User: The site on this target is awkward: a greasy loop runs straight into two acidic residues, and beside it lies a helix that mixes an aromatic with positive charges. A binder has to bury oil, answer negative charge and avoid repelling the basic patch, all in one footprint. The target is a bacterial sigma 54 modulation protein / S30EA ribosomal protein, possibly just one domain of it. The binder is an antibody Fv, with heavy chain HC and light chain LC.
Target sequence: MQVSFVQRQFNASDELKKLIEDKAERRFGHLLPDDSEIRVLLATEKAKTVFEVSVTTWGEIFKSQETTADLYPIIDVVFEKVERQIQKKKDMFQERRTGGRR
Starting binder, HC then LC: VH: QVQLQESGPGLVKPSETLSVTCTVSGGPVIDPFISLGWIRQPPGKGLEWIGSIGSSGRPYYNPSLKSRVTISVDTSKNQFSLKLSSVTAADTAVYYCARKDFKFGSSPDDGPTTFISHWGQGTLVTVSS VL: DIQMTQSPSTLSASVGDSVTITCRASQSISSRLAWYQQKPGKAPKLLIYKASNLQSGVPSRFSGSGSGTEFTLTISSLQPDDFATYYCQQGYRFPYTFGQGTKLEIK

Here is the predicted structure of the unmutated complex.
């Protein structure tokens, strides 16, 4: 699983990047293949931060974005929204394998 | 039942490219629940992860080898391949192809991070002048 | 990288004995540990996944336990077929490293 950062008018500290990388591993490491991609967008737009997490896996993209005056409380919210999308897709795959018609 | 069979050159000269192909039968090379990979074992020594490739088609390499490694998939032949460039005697090993089947966990701590469920028989590649 | 250390490196035992092999991780890996068996000239075979789950087709005399940093493989009532080399592997963080191996030899 690879995490990449896209920063636009935003200079993330190494500590912030490590925090985000550790959350991605904790949240997604049990759900995703090794070759999954995680793209994190950090951008400043006026007085607010744009924070987006995009996960590319299974030939699909799962993402959520928030714009906030206070980044740190929103990090978990964005990760949770993406995790819910991935979990829903995982459940659909498991239904196919256990309830297969062939 | 899934079977994996390696084929390779047996002998490769130093500085050249080592190439091994894995043919998969009884199952696909692209599936959301599968990852395919390469493991090597120098004679009389332990196991080393080389890299893997999943349904996205993007390979994931051990950093110790990353600049020399290419893993690719040929769906028309149901095969996947390893190329390792600029080889030395240290690259002499048995090369195993491997299939990882994901078993999803119920919580973050359970981990569906797969473990190798199927191995090929292995093919020895010797690097010698 | 997460280092995996097995002990002992070599273990001698008799048929009918029970043995335990230990694997220690350099940091917590939760329960993301596998055990493999390898016989000379053969590919490794998966025995245990997620620390304690027995792979299909593996005899019930094999069992695994542990979480965090310390893990054990136990083989009760050893059979002649069980004399082999055993490897642990962490599946927590890439690169997914292996222990150095434990050779189980007949006494």
């Amino acid at each position: 699983m690879q995490v990449s950062f896209v920063q636009r008018q935003f200079n993330a500290s190494d500590e912030l990047k490590k925090l985000i990388e550790d959350k991605a591993e904790r949240r997604f490491g049990h759900l995703l293949p090794d070759d999954s991609e995680i793209r994190v967008l950090l951008a400043t737009e006026k007085a607010k931060t744009v924070f987006e997490v995009s996960v590319t896996t299974w030939g699909e993209i799962f993402k959520s974005q928030e714009t906030t005056a206070d980044l740190y409380p929103i990090i978990d919210v964005v990760f949770e929204k993406v995790e819910r999308q991935i979990q829903k897709k995982k459940d659909m795959f498991q239904e196919r394998r256990t309830g297969g018609r062939r | 039942q899934v079977q994996l069979q390696e084929s390779g050159p047996g002998l490769v000269k130093p500085s050249e490219t080592l190439s091994v192909t894995c043919t998969v039968s009884g199952g696909p090379v692209i599936d959301p629940f599968i990852s395919l990979g390469w493991i090597r074992q120098p004679p009389g020594k332990g196991l080393e992860w080389i890299g893997s490739i999943g349904s996205s088609g993007r390979p994931y390499y051990n950093p110790s080898l990353k600049s020399r490694v290419t893993i690719s998939v040929d769906t028309s032949k149901n095969q996947f391949s390893l190329k390792l460039s600029s080889v030395t005697a240290a690259d002499t090993a048995v090369y195993y192809c491997a299939r990882k089947d994901f078993k999803f966990g119920s919580s973050p701590d359970d981990g569906p991070t797969t473990f190798i469920s199927h191995w090929g028989q292995g093919t020895l590649v010797t690097v010698s002048s | 990288d997460i280092q995996m250390t097995q002990s002992p490196s070599t273990l001698s035992a008799s048929v009918g004995d029970s043995v335990t092999i230990t694997c220690r991780a350099s940091q917590s890996i939760s329960s993301r540990l596998a055990w493999y068996q390898q016989k000379p000239g053969k590919a490794p075979k998966l025995l245990i996944y997620k620390a304690s789950n027995l792979q299909s087709g593996v005899p019930s005399r094999f069992s695994g336990s542990g979480s965090g940093t310390e893990f054990t493989l136990t083989i009760s009532s050893l059979q002649p077929d069980d004399f082999a080399t055993y490897y642990c592997q962490q599946g927590y963080r890439f690169p997914y490293t292996f222990g150095q191996g434990t050779k189980l030899e007949i006494k």

Reply: Everything here, structures and outcomes alike, is computed; none of it has been measured. Numbering simply counts along each chain as shown, so it won't match standard antibody schemes.

User: Start with HC S55T plus LC Y96W. S55 is in CDR-H2 and Y96 in CDR-L3, but the starting complex is modelled too uncertainly to say what either touches. Does the pair confer improved recognition of the target?

Reply: Yes, predicted recognition improves by a large margin, and this mutant becomes the current lead. The model now settles on a pose. HC T55 sits against target P33 and W58, and its backbone hydrogen-bonds to D35; LC W96 lies against D34. Threonine and tryptophan each offer more surface than the residue they replace, which may help, but the two arrive together and neither can be credited alone.

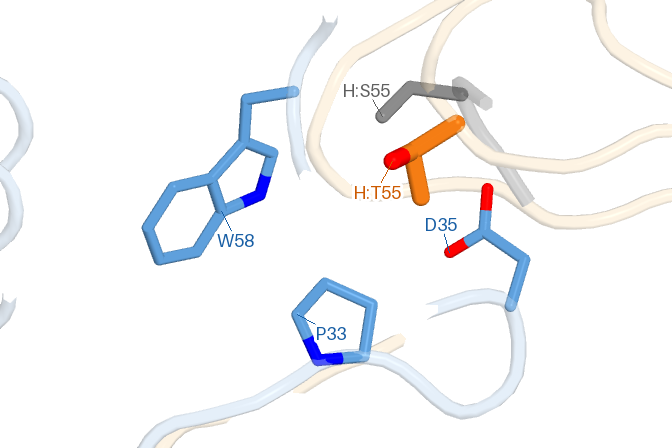
HC S55T, with the old side chain in gray, the new one in orange and target residues P33, D35 and W58 in blue. Each close-up shows one of several predicted models, with close polar atoms joined by dashes; the text counts only contacts that most of the models share.

User: Next, HC F33R plus HC S107V. F33, in CDR-H1, rests on target F93 and R97. S107, in CDR-H3, only grazes H30. Does this mutant show enhanced affinity over the current lead?

Reply: No, its predicted affinity is greatly diminished, so the lead stays. The model loses its confident placement, leaving no new contacts to read. Arginine would bring positive charge towards R97, where F33 offered an aromatic face to F93; that probably hurts, though S107V may share the blame.

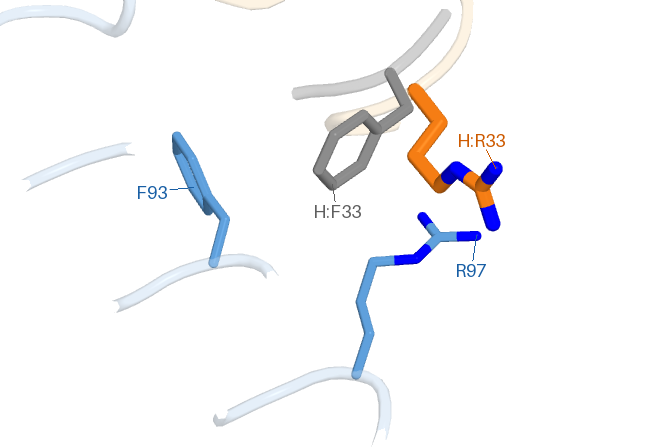
HC F33R, laid onto the earlier pose, with target residues F93 and R97.

User: Take HC T55V plus HC R58P, both in CDR-H2. T55 touches P33 and W58 and makes the backbone hydrogen bond to D35, while R58 has a glancing contact with T56. Is this mutant expected to keep, gain or lose binding?

Reply: It is likely to lose binding, by a large predicted margin, and is not carried forward. Again no reliable pose emerges. Valine is close to threonine in size but lacks its hydroxyl, and proline removes arginine's positive charge near an acidic stretch. Either could matter; the pair can't say which.

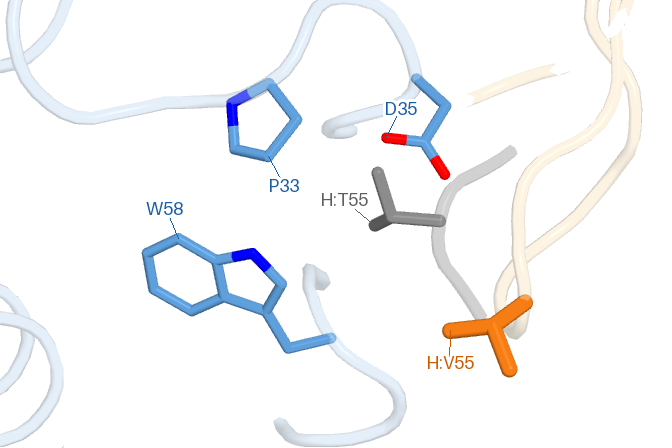
HC T55V, laid onto the earlier pose, with target residues P33, D35 and W58.

User: Now a claim about a single replacement, HC T114S in CDR-H3. T114 has no lasting contact with the target in the lead's pose. The mutant and the current lead bind about equally: true or false?

Reply: False; the mutant is predicted to bind worse, and the lead stays. Yet S114 gains a hydrogen bond to target D34. The contacts don't explain the drop, which is a reminder that one added hydrogen bond doesn't guarantee a better prediction.

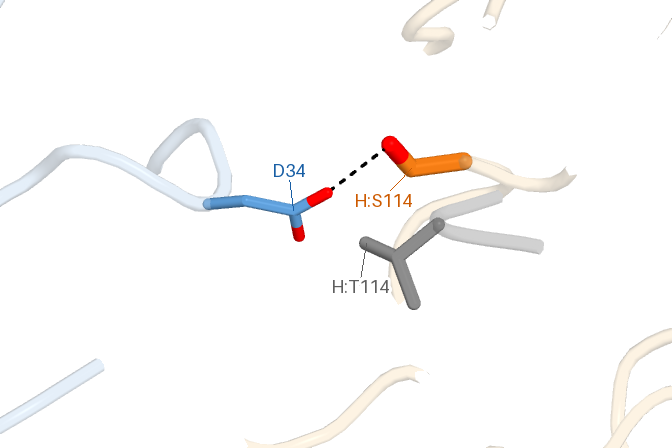
HC T114S, with target residue D34.

User: Imagine a version that differs from the current lead only by HC P112G, in CDR-H3. P112 lies against target G29 and H30. How would its affinity compare?

Reply: Lower than the lead's, by prediction, so P112 stays. G112 forms a backbone-to-backbone hydrogen bond with G29. Elsewhere, HC R58 gains a salt bridge with E37, HC Y60 hydrogen-bonds to the backbone of D35, and HC F102 reaches L31, but T55 no longer touches P33. Glycine has no side chain to cover the loop, and that loss may outweigh the gains.

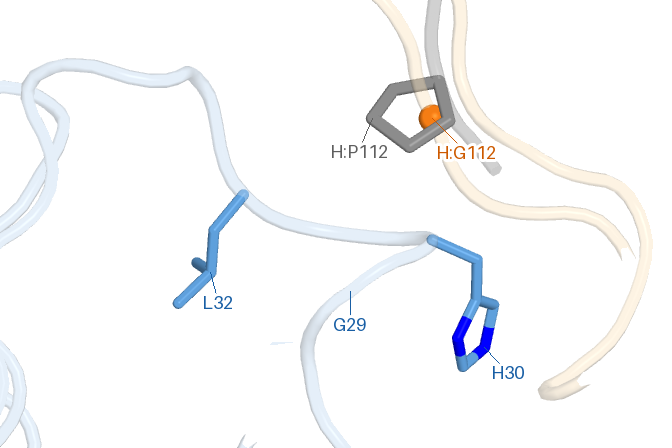
HC P112G, with target residues G29, H30 and L32.

User: Back to CDR-H1 with HC F33N alone. F33 still rests on F93 and R97. Does the replacement confer improved recognition?

Reply: No, predicted recognition worsens greatly, and the lead keeps F33. The complex can no longer be placed with confidence. Here the change stands alone, so the effect belongs to this position: asparagine is small and polar, a poor substitute for a phenyl ring against F93.

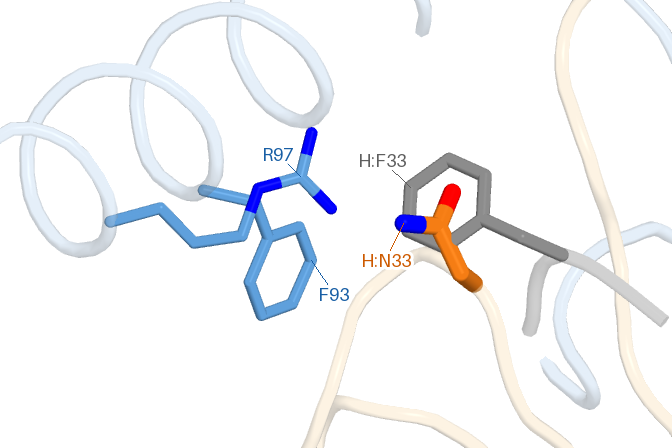
HC F33N, with target residues F93 and R97.

User: What about a greasy residue there? HC F33I comes with HC Y60W in CDR-H2. F33 has the same two partners, and Y60 lightly touches target D34. Does this mutant show enhanced affinity over the current lead?

Reply: No, it is strongly diminished in the predictions, and neither replacement is kept. The pose is lost once more. Isoleucine is hydrophobic but not aromatic, so grease alone may not replace F33. Y60W could also be responsible, so this is only a hint.

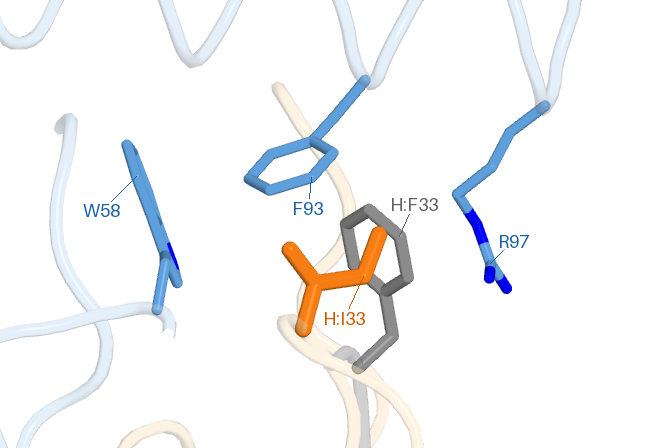
HC F33I, with target residues W58, F93 and R97.

User: Then HC F33M plus HC D110W. F33 sits on F93 and R97 as before; D110, in CDR-H3, just meets H30. Would this mutant be expected to keep, gain or lose binding?

Reply: It is likely to lose binding, again by a large predicted margin, and the lead is unchanged. No dependable contacts remain to inspect. Methionine is long and greasy but lacks a ring, which fits the earlier hint. Still, D110W swaps a small acid for a bulky aromatic and may contribute.

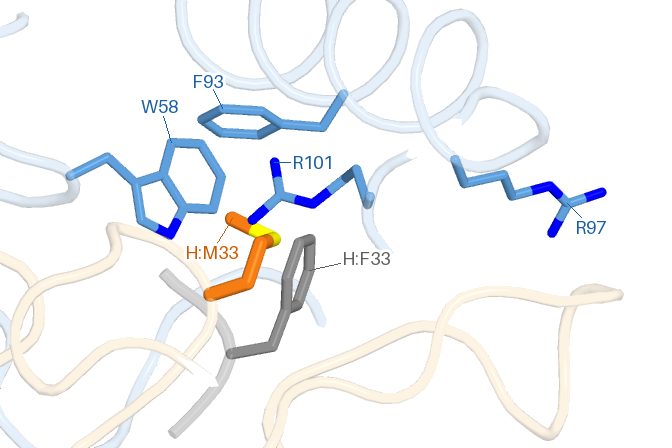
HC F33M, with target residues W58, F93, R97 and R101.

User: Return to HC position 112, this time with P112S. In the lead, P112 covers G29 and H30. The mutant and the current lead bind about equally: true or false?

Reply: False; the mutant is predicted to bind better, and it becomes the current lead. S112 makes the backbone-to-backbone hydrogen bond with G29, as glycine did. Unlike glycine, it also uses its side chain to hydrogen-bond to the backbones of G29 and L32, and it still lies against H30. The R58 salt bridge with E37 and the Y60 hydrogen bond to the backbone of D35 appear here too. Since glycine shared those, the small polar side chain is the likelier source of the advantage.

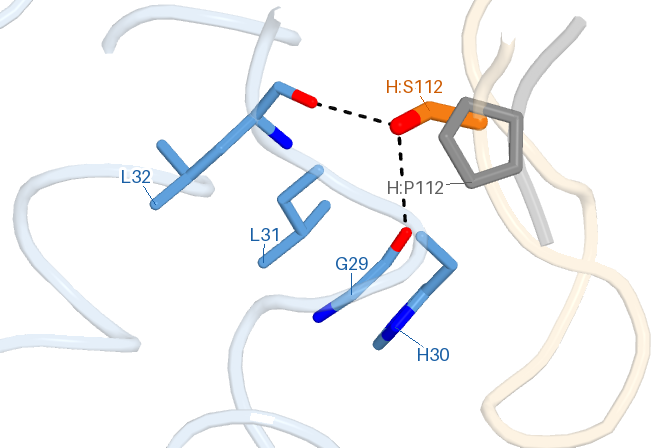
HC P112S, with target residues G29, H30, L31 and L32.

User: On the light chain, imagine the new lead changed only by LC R93N, in CDR-L3. R93 barely meets target Q2. How would the affinity compare?

Reply: Much lower than the lead's, by prediction, so R93 stays. N93 makes light contact with both M1 and Q2, no less than arginine did. The contacts don't account for so large a drop. The replacement does remove a positive charge, but no partner for that charge is seen.

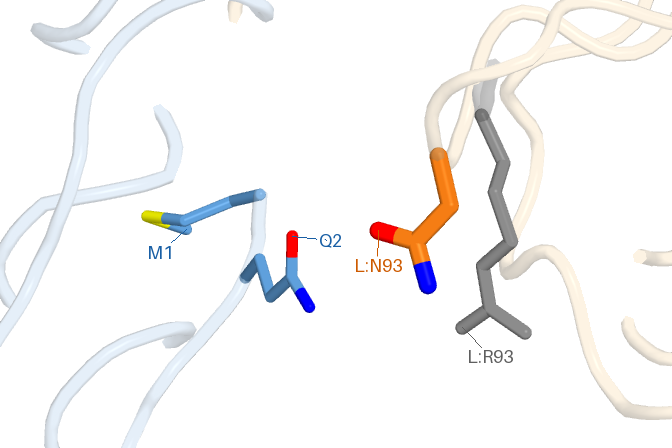
LC R93N, with target residues M1 and Q2.

User: Next is HC P32W, in CDR-H1. P32 lies against F93, and its backbone hydrogen-bonds to W58. Does a larger aromatic here confer improved recognition?

Reply: No, predicted recognition worsens, and P32 is retained. W32 covers both W58 and F93, so aromatic contact actually spreads. What disappears is the backbone hydrogen bond to W58, which may be part of the cost. More ring surface is not automatically better.

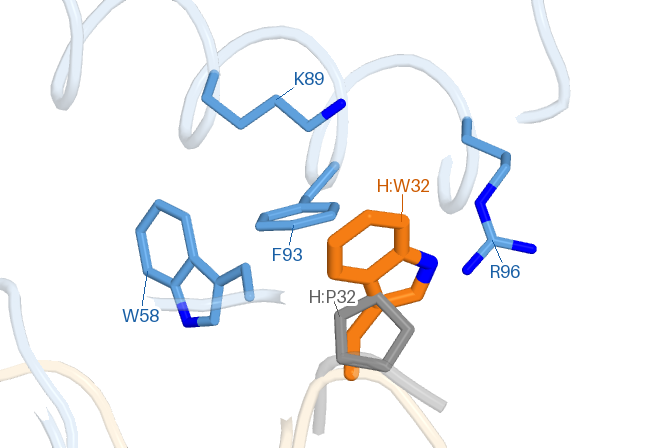
HC P32W, with target residues W58, K89, F93 and R96.

User: Now LC R32L, in CDR-L1. R32 forms a salt bridge with target E25 and its side chain hydrogen-bonds to the backbone of G29. Does the mutant show enhanced affinity over the current lead?

Reply: No, it is greatly diminished by prediction, and the lead keeps R32. The modelled pose falls apart. Leucine can neither pair with the charge on E25 nor hydrogen-bond through its side chain, so losing both interactions is a reasonable explanation.

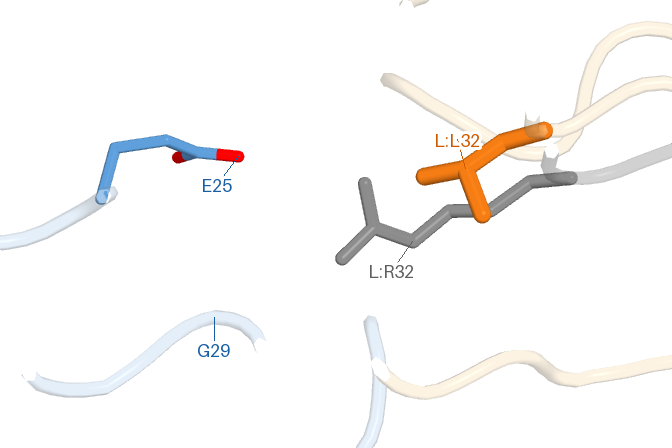
LC R32L, with target residues E25 and G29.

User: Then HC F102Y together with LC R32F. F102, in CDR-H3, nestles against L32 and P33; R32 has the E25 and G29 contacts just described. Is binding likely to be kept, gained or lost?

Reply: It is likely to be lost, by a large predicted margin, and neither replacement goes forward. There is no trustworthy pose. Phenylalanine, like leucine, can't answer E25's charge, so the R32 change alone might suffice. What the tyrosine does at 102 stays unresolved.

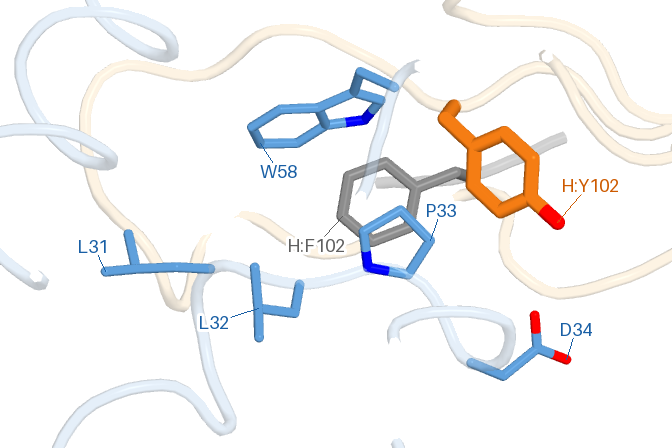
HC F102Y, laid onto the earlier pose, with target residues L31, L32, P33, D34 and W58.

User: Consider HC F33W plus HC G105V. F33 rests on F93 and R97, and G105, in CDR-H3, shares a backbone-to-backbone hydrogen bond with H30. The mutant and the current lead bind about equally: true or false?

Reply: False; the mutant is predicted to bind far worse, and the lead stands. W33 still covers F93 and R97, but V105 loses the hydrogen bond with H30 and the whole pose shifts. T55 gives up its backbone bond to D35, P108 leaves H30, and S112 trades its backbone partner G29 for H30. New contacts from R58 to E37 and F102 to W58 don't rescue the prediction. Both replacements add bulk, which may force the shift, but the pair doesn't show which one matters.

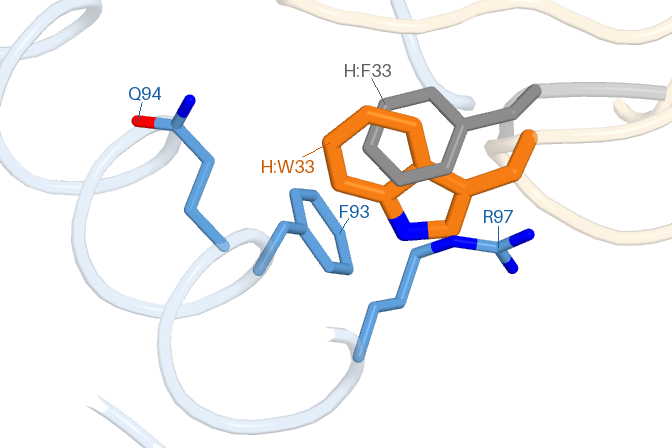
HC F33W, with target residues F93, Q94 and R97.

User: Imagine the lead changed only by HC Y60G, in CDR-H2. Y60 lies against target D35, and its side chain hydrogen-bonds to that residue's backbone. How would the affinity compare?

Reply: Much lower than the lead's, by prediction, so Y60 stays. G60 has no lasting contact with the target, and T55's backbone hydrogen bond to D35 goes as well. Glycine has no side chain with which to replace tyrosine's ring or hydroxyl, so a weakened hold on D35 is the likely reason.

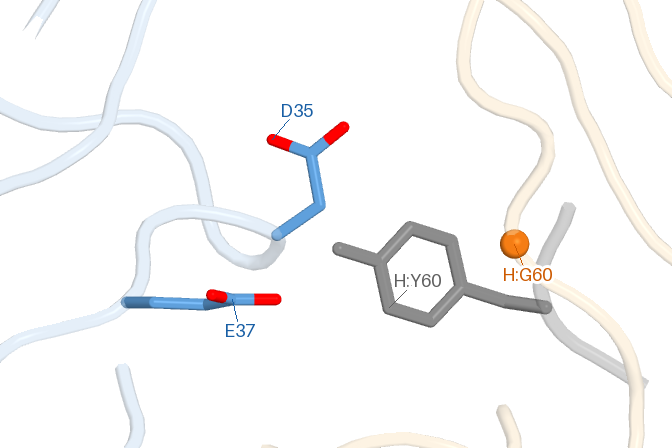
HC Y60G, with target residues D35 and E37.

User: What about LC W96L, in CDR-L3? W96 both hydrogen-bonds to D34 and lies against it. Does leucine there confer improved recognition?

Reply: No; predicted recognition is essentially unaffected, and the lead keeps W96. L96 only skims D34 and the hydrogen bond is gone, yet the prediction hardly moves. Tryptophan's contacts with D34 therefore seem to add little over leucine's.

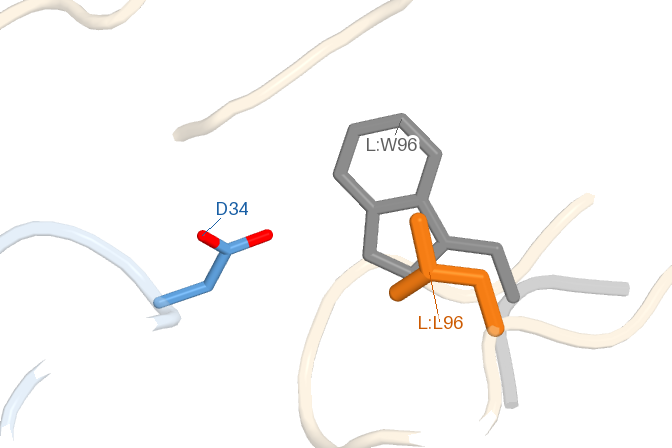
LC W96L, with target residue D34.

User: Last, HC G111S in CDR-H3, next to S112. G111 makes only slight contact with G29 and H30. Does this mutant show enhanced affinity over the current lead?

Reply: Yes, its affinity is predicted to be enhanced, and it becomes the lead. S111 makes the same slight contacts with G29 and H30, so they don't explain the gain. An effect on the loop itself is possible, but nothing here shows it.

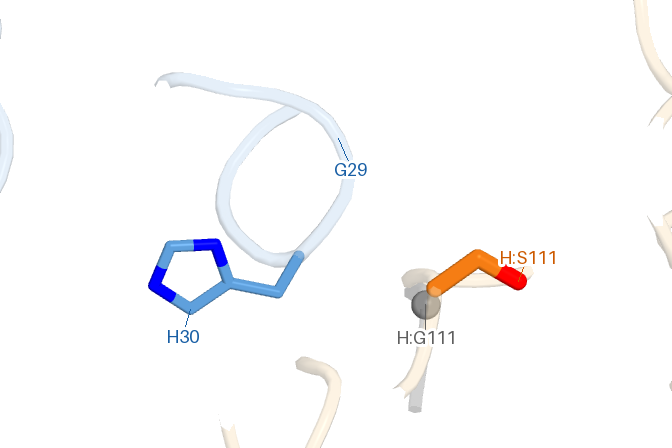
HC G111S, with target residues G29 and H30.

User: So where does the design end up?

Reply: The overall best carries HC S55T, G111S and P112S with LC Y96W, and is predicted to be far better than the start, with a confidently modelled interface.
Final binder, HC then LC: VH: QVQLQESGPGLVKPSETLSVTCTVSGGPVIDPFISLGWIRQPPGKGLEWIGSIGTSGRPYYNPSLKSRVTISVDTSKNQFSLKLSSVTAADTAVYYCARKDFKFGSSPDDSSTTFISHWGQGTLVTVSS VL: DIQMTQSPSTLSASVGDSVTITCRASQSISSRLAWYQQKPGKAPKLLIYKASNLQSGVPSRFSGSGSGTEFTLTISSLQPDDFATYYCQQGYRFPWTFGQGTKLEIK

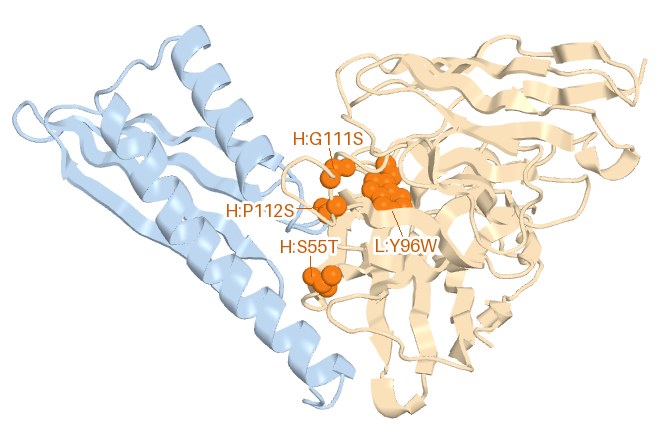
The whole final complex, with the target in pale blue, the binder in pale orange and the side chains that differ from the start as orange spheres.

User: What does this target want from a binder?

Reply: The predictions favor four things.

First, an aromatic against the helix. HC F33 rests on F93 and R97, and asparagine alone there is badly disfavored. Arginine, isoleucine, methionine and tryptophan also fare badly, but each came with a second change, so keep phenylalanine without treating those as proven failures. Beside it, P32 is preferred to tryptophan.

Second, a snug cover for the greasy loop. HC F102 lies on L32 and P33, and F104 on L31, W58 and K90; neither has been tested alone. At HC 112, a small polar side chain suits the backbone of G29 and L32: serine beats proline, and glycine falls below it. Serine also helps at 111, for reasons the contacts don't reveal. G105 bonds to H30 through its backbone, so bulk there is a risk, though only a paired change suggests it.

Third, answers to the acids. LC R32 pairs with E25 and should stay positive: leucine alone is strongly disfavored, and phenylalanine fails in a pair. HC K100 pairs with D34 and HC R58 with E37, sensible charges to keep, though K100 is untested and R58 was changed only alongside T55.

Fourth, a firm grip on D35. HC Y60 needs a side chain that can reach and hydrogen-bond, and glycine is strongly disfavored. T55 holds D35 too, but its own share of the early gain is unknown. Threonine is also favored over serine at HC 114.

The light chain's position 96 is more forgiving, since tryptophan and leucine score alike. R93 is not, even though its contacts look trivial. Avoid stripping positive charge from the light chain, leaving holes where side chains meet the loop, or assuming that a bigger ring or an extra hydrogen bond must help.